An isoleucine flanked by glutamates marks this site on a CMP/dCMP-type deaminase domain-containing protein from land plants. It forms a hydrophobic spot on an acidic helix, beside a largely nonpolar strand. All structures and binding effects here are computed estimates, and none has been tested experimentally.

Target sequence: MMSGENTIIDNENISSGPDPDHATVKFVASNDKDLKYLTQAVEEAYIGVECGDGGPFGAVIVRNNEIVVSCHNMVYKYKDPTAHAEIVAIREACKKLKEIKLSECEIYASCEPCPMCCGAIHLSRLKRLVYGAKAEAAVAIGFNSCIVNGVKGIELFNKSNLEIVKLDASIAEQVFHNTKEKLSL

Starting minibinder, 64 residues: SREELMKKIFERFFRIPPNARQFLDESDEDVDRYLRAAMKRRGIELSDEEVADLREAVRELARQ

The predicted pose of the binder on its target:
């Protein structure tokens, strides 16, 4: 049978379990500022590991081409398993801007957000997500919560207006290799 | 060399401003750990005096 249609639904880790009937998550093209801000998120990931605050994950929130906050994983420092870089960044941005909606803001994550962080991104009304490393790369070095029971967080954005950019940036995946020795687990 | 340190800090924070409330709300010790880690990424080791000066400079920028 030749369905003849190679419709690109590129959720490479499609779970075999129950799946919500939904349309393809739509990715948009990157722009010329995305690498700059993703690079800052990658730098935060390195800093967080170096100072012992958390795992190798960074996040940056931007409004009107200016960084609002630049954060990293604080799980070890806060002894808080929910203190992922994206959660810390959303909380700090809302505090700094004195808002509960970040609808004019974009988030840059060094690694694909987990399901928890995608829920937070949705609740915060962020308009655009850019990420570098695939969740599988983080899982490969032991960060299993990046994919939960075969479910990737970005699948939450089926039929969402959230703009999502997957930026192919080797610097983001290099973080895992370059910090592996420091992550004495 | 203090002047050179301040120039490097200014260039970093001016172009990529830090999360200002983090620097105001965290303890001196925690801010210093962050600053030492950030500068080590740039190949710079800070003395105790240098990190204290940097902490105060960054906190001053955060108040603006």

The binder's helix 3 lays Tyr34 and Ala38 against that isoleucine, target Ile47. Each variant is built on and compared with the template, the best design so far.

I16Y+Y34A+K40L+R41D reduces predicted binding, and the variant has no reliable pose. In the template, loop residue Ile16 touches target Gln40 and Ile67, Tyr34 hydrogen-bonds to target Glu44, and Lys40 and Arg41 pair with target Glu50 and Glu43. Removing the ring and both positive charges probably suits the acidic helix poorly.

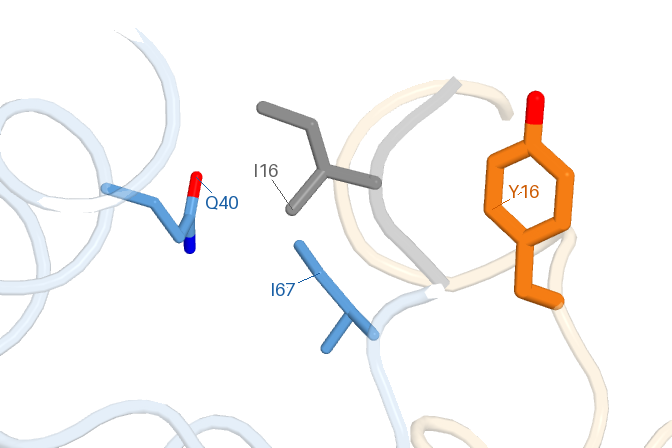
I16Y laid onto the template's pose, with the old side chain gray, the new one orange, and target Gln40 and Ile67 blue. Here and below, any dashes link polar atoms that lie close in one sampled model; the text follows the consensus of the predictions, so the two can differ.

R33H+K40H+R41L is predicted to weaken binding. These helix 3 swaps remove the partners of target Asp53, Glu50 and Glu43, and no dependable pose emerges. Histidine is mostly neutral, so giving up these salt bridges together may be the cost.

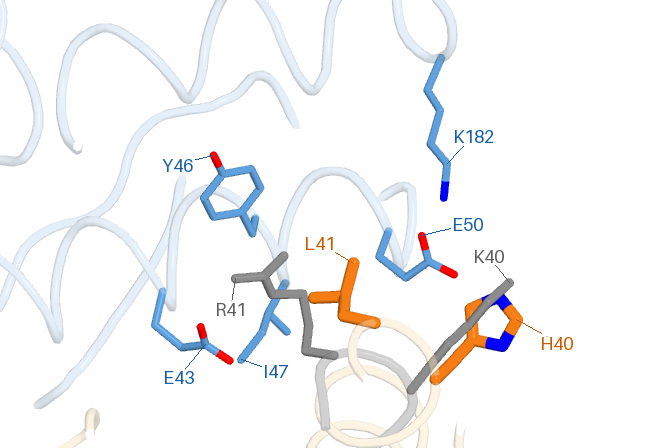
R41L and K40H beside target Glu43, Tyr46, Ile47, Glu50 and Lys182.

With P18N+R33K+R41L+R42N, predicted affinity increases greatly, and this variant becomes the template. Binder Asn18, in a loop, rests on target Val69 and hydrogen-bonds to the Ser70 backbone, where proline only grazed target Lys96. Leu41 loses the salt bridge to target Glu43 but adds packing on Ile47, while binder Arg12 picks up Glu43 and Gln40. Lys33 gives up arginine's bonds to target Cys51 and Asp53, and Asn42 has no lasting contact. R41L also appears in the preceding variant, so its value cannot be read apart from its companions.

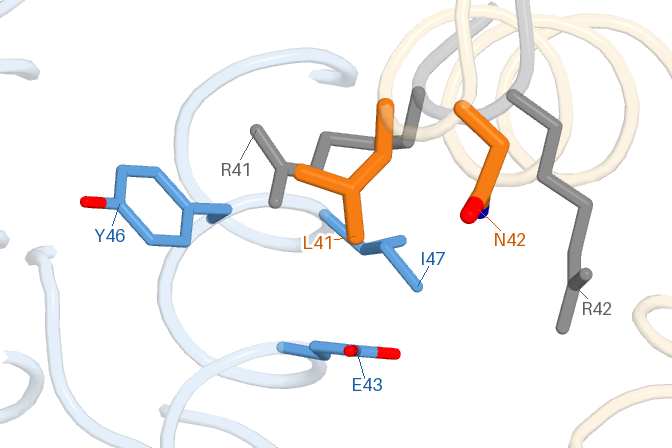
R41L and R42N with target Glu43, Tyr46 and Ile47.

N19L+R21Q+R63A improves predicted binding and is carried forward. On helix 2, Leu19 covers target Ile67 and Val69, plausibly a better match for the nonpolar strand than asparagine, which only brushed Ser70. Gln21 sheds both a salt bridge to target Glu92 and a like-charge approach to Lys95, while binder Ala63 stays off the interface. The pose shifts: binder Gln22 now bonds to the target Ser70 backbone and binder Asn18 to target Lys96, as some contacts with target Gln40 fade.

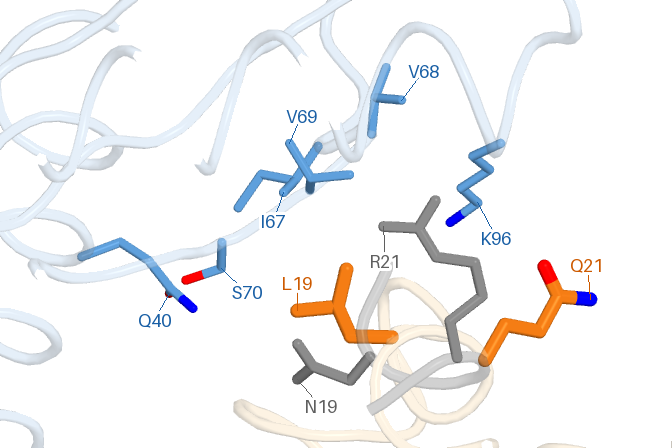
N19L and R21Q near target Ile67, Val69, Ser70 and Lys96, with the old binder laid onto the new pose.

Q21D+K33D sharply reduces predicted binding and leaves no trustworthy pose. Binder Gln21 and Lys33 only skim target Lys96 and Cys51, so lost contacts explain little. The new carboxylates may be repelled by target Glu92 and Asp53, which earlier paired with arginines at these positions.

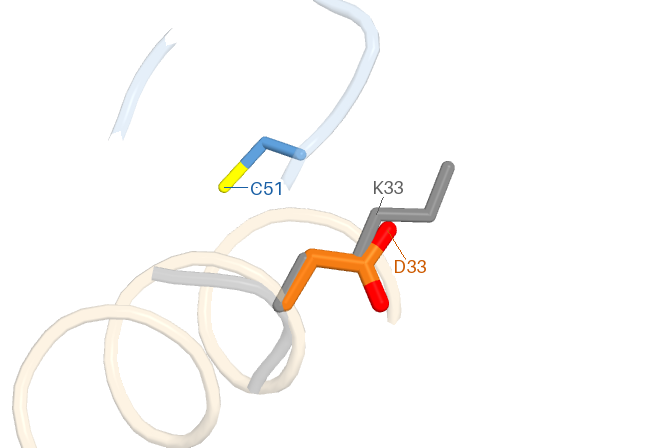
K33D laid onto the template's pose beside target Cys51.

R15G+E26Y is predicted to strengthen binding, and both swaps enter the template. Binder position 15, in helix 1, has no lasting contact before or after. In the loop, Tyr26 trades glutamate's salt bridge with target Lys77 for a light touch on Met74. These contacts do not explain the gain.

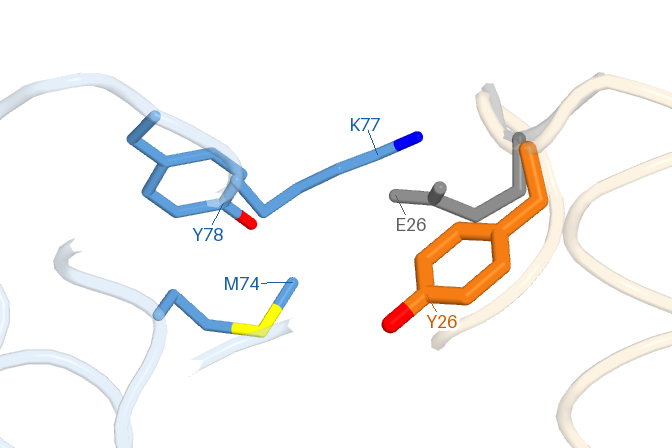
E26Y with target Met74, Lys77 and Tyr78.

For N18W+Q22N, predicted affinity decreases steeply. Binder Trp18 keeps the backbone bond to target Lys96, adds one to the Ile67 backbone, and lies against Val68, Lys96 and Leu97. The shorter Asn22 bonds to target Lys96 and abandons glutamine's hold on Val69 and Ser70. That loss may outweigh the added contacts, although the bulky tryptophan could also be responsible.

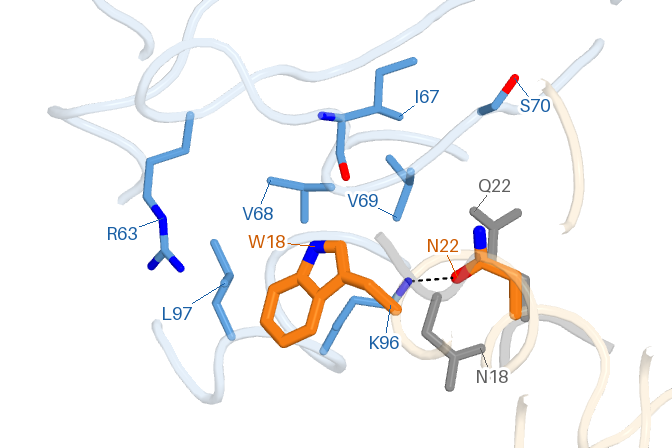
Q22N and N18W among target Ile67, Val68, Val69, Ser70, Lys96 and Leu97.

P17D+Q22L is predicted to weaken binding greatly, with no settled pose. In the template, loop residue Pro17 sits on target Ile67, an unfavorable neighbor for a charge. Leucine at binder position 22 cannot make glutamine's side-chain hydrogen bond to target Ser70. Either change could loosen the grip on the strand.

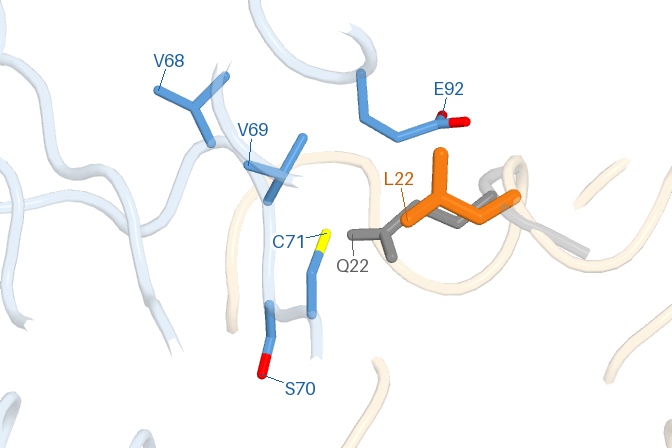
Q22L laid onto the template's pose near target Val69, Ser70 and Cys71.

With R12K+L19F+A37M+K40L, predicted binding is strongly reduced, and the binder cannot be placed reliably. The swaps alter Arg12 and Lys40, which pair with target Glu43 and Glu50, and enlarge Leu19 and Ala37, which fit against target Ile67 and Ile47. Crowding and a lost charge are both plausible causes.

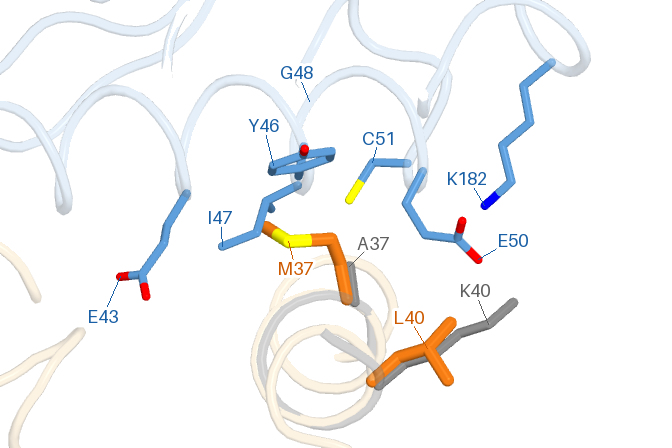
A37M and K40L laid onto the template's pose near target Ile47, Glu50 and Lys182.

N18D+Y34F decreases predicted affinity. Binder Asp18 retains the backbone bond to target Lys96. Phe34 still meets target Ile47 and His72 but, lacking a hydroxyl, loses the hydrogen bond to Glu44, which binder Phe13 now touches. The missing bond is the likelier cause, though the new charge at position 18 may contribute.

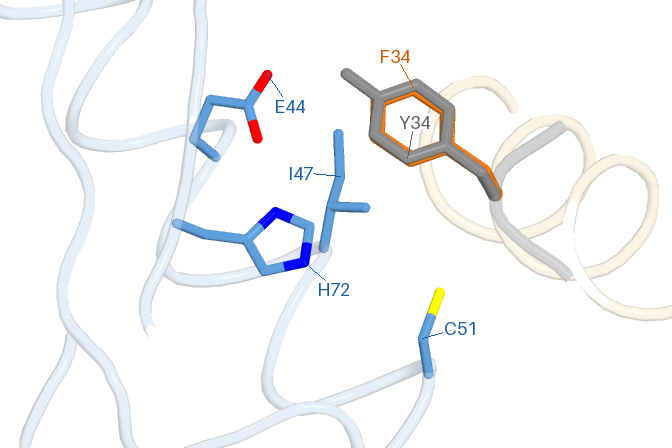
Y34F with target Glu44, Ile47, Cys51 and His72.

Y34R+L41R reduces predicted binding by a wide margin. The new arginines form salt bridges with target Glu44 and Glu43, yet binder position 34 no longer covers target Ile47. Binder Arg12 also loses target Glu43, and binder Leu19 leaves target Ile67. Charge pairing apparently cannot make up for the displaced contacts.

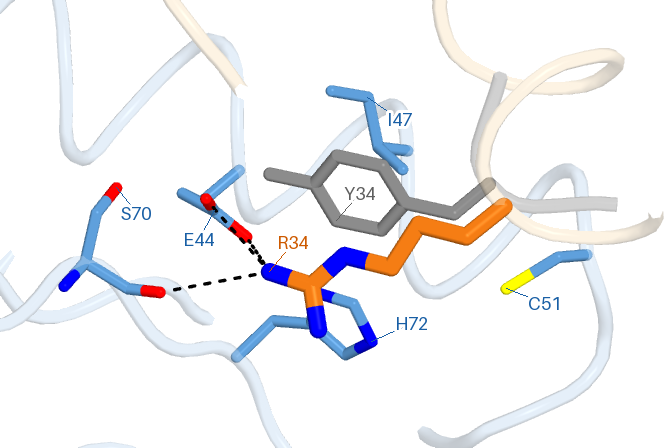
Y34R with target Glu44, Ile47, Ser70 and His72.

For R12V+D30I+A37E+L41V, predicted affinity decreases sharply, and no credible pose remains. Binder Arg12 and Asp30 supply the template's salt bridges to target Glu43 and Lys77, which nonpolar replacements cannot make. Binder Glu37 would also bring an acid close to target Glu50, and Val41 has less reach toward target Tyr46. Their separate effects are unknown.

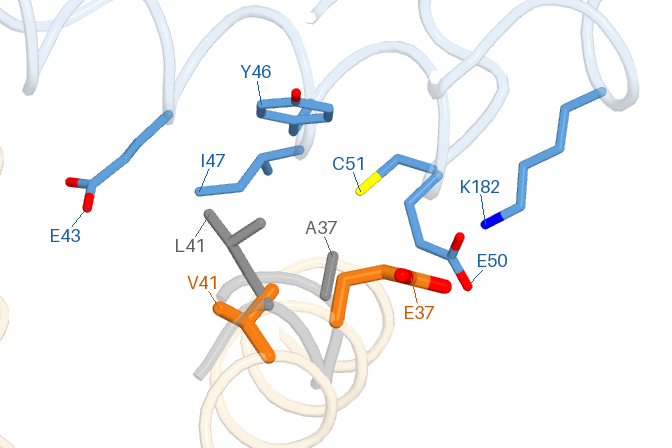
A37E and L41V laid onto the template's pose near target Glu43, Tyr46, Ile47 and Glu50.

E56A+A57R improves predicted binding and gives the new template. Both positions lie on helix 4 and make no persistent contact before or after, although binder Pro17 gains packing against target Glu66. The more positive net charge may suit the acidic site, but direct contacts offer little explanation.

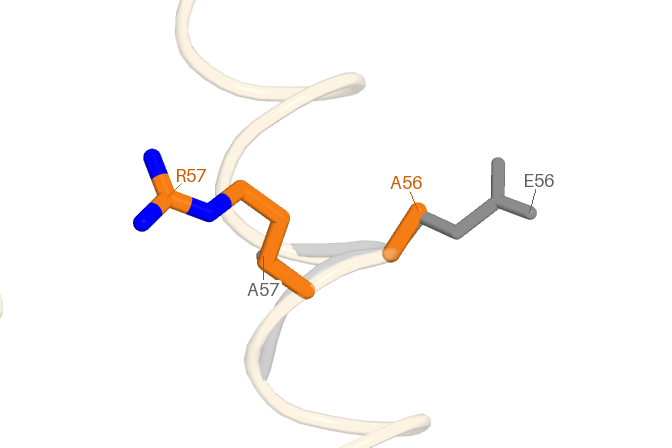
E56A and A57R, with the old binder laid onto the new pose and no target residue close enough to draw.

K33I+A37N+G43V is predicted to weaken binding severely, leaving the pose undefined. Binder Lys33 only brushes target Cys51 in the template, whereas Ala37 nestles against target Ile47 and Glu50, where a larger polar group may not fit. Binder Gly43 has no stable contact, but valine could strain its loop.

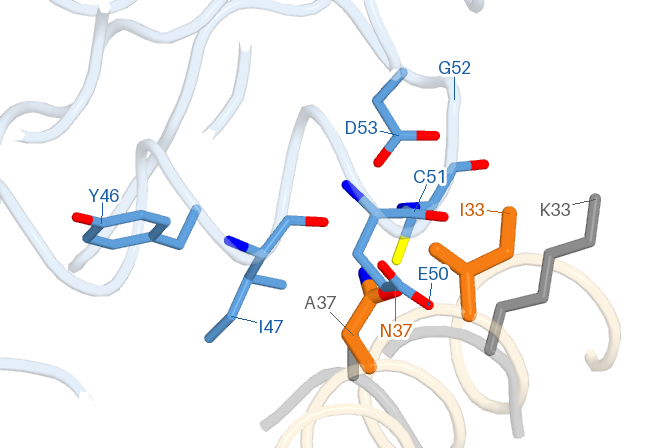
A37N and K33I laid onto the template's pose near target Ile47, Glu50, Cys51 and Asp53.

With L5I+K8A+L41F+N42R, predicted binding is reduced. The two helix 1 swaps stay clear of the target. Binder Phe41 meets target Glu43 and Tyr46 as leucine does, and Arg42 adds a salt bridge to that glutamate. Elsewhere, binder Phe13 and Leu19 gain packing while Tyr34 loses its packing on target Glu44. The contacts give no clear cause.

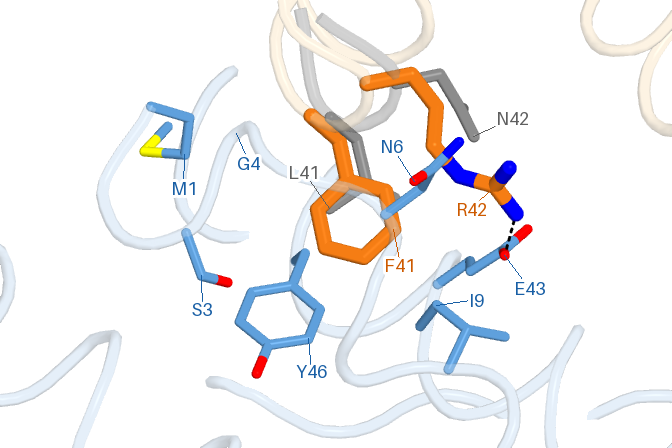
L41F and N42R near target Glu43, Tyr46 and the target's N-terminal residues.

L5I+P17L greatly decreases predicted affinity. Binder Ile5 remains off the interface, and Leu17 loses proline's contacts with target Glu66 and Ile67. The pose shifts, binder Asn18 rearranges its bonds, and Tyr34 lets go of target Glu44. Proline's rigid ring probably helps hold the loop in a shape that fits the strand.

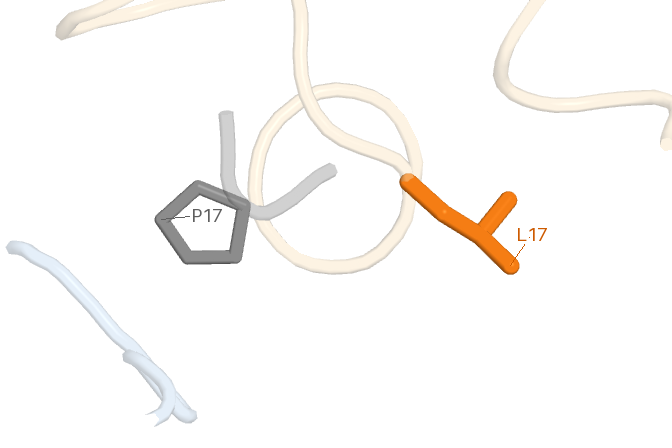
P17L, with the old binder laid onto the new pose and no target residue near enough to draw.

F13W+A38T is predicted to weaken binding. On helix 1, Trp13 extends phenylalanine's contacts with target Glu43 and Ile47 to Gln40 and Glu44, but binder Arg12 loses its backbone bond to Gln40. Thr38 touches target Ile47 as alanine does. The extra bulk may crowd an already filled patch.

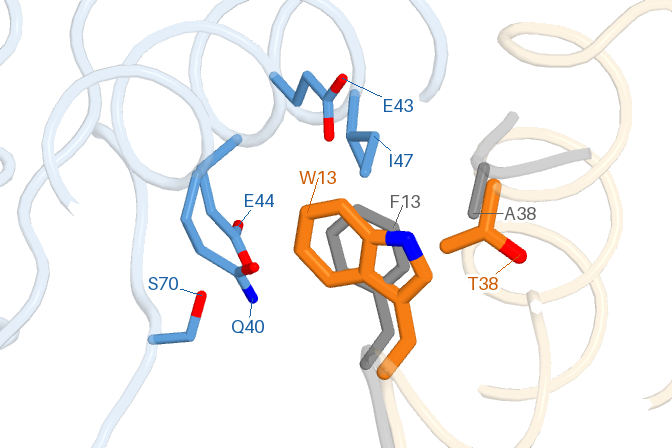
F13W and A38T with target Gln40, Glu43, Glu44 and Ile47.

The best design overall carries R15G+P18N+N19L+R21Q+E26Y+R33K+R41L+R42N+E56A+A57R+R63A. Its predicted binding is greatly improved over the start, and its interface is modelled with confidence.

Final sequence: SREELMKKIFERFFGIPNLAQQFLDYSDEDVDKYLRAAMKLNGIELSDEEVADLRARVRELAAQ

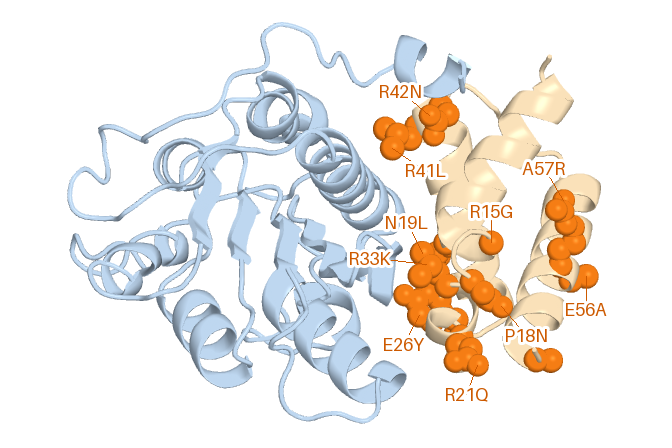
The final complex, with the target pale blue, the binder pale orange, and side chains that differ from the start as orange spheres.

The predictions favor a binder that grips both the acidic helix and the neighboring strand. Around target Ile47, they favor binder Phe13, small Ala37 and Ala38, and Tyr34, whose ring also meets target His72 while its hydroxyl bonds to Glu44. Binder Leu41 covers target Glu43 and Tyr46. Along the strand, they favor rigid Pro17 and aliphatic Leu19 against target Ile67, with Gln22 long and polar enough to bond to the target Ser70 backbone. The backbone of binder Asn18 holds target Lys96, and binder Arg12, Asp30 and Lys40 pair with target Glu43, Lys77 and Glu50, respectively.

The predictions disfavor variants that enlarge the side chains around target Ile47, place acids near the target's carboxylates, or replace binder Pro17, Gln22 or Tyr34. Added contacts and salt bridges do not reliably raise predicted affinity when existing ones are displaced. Because every variant combines swaps, these preferences for single positions remain inferences.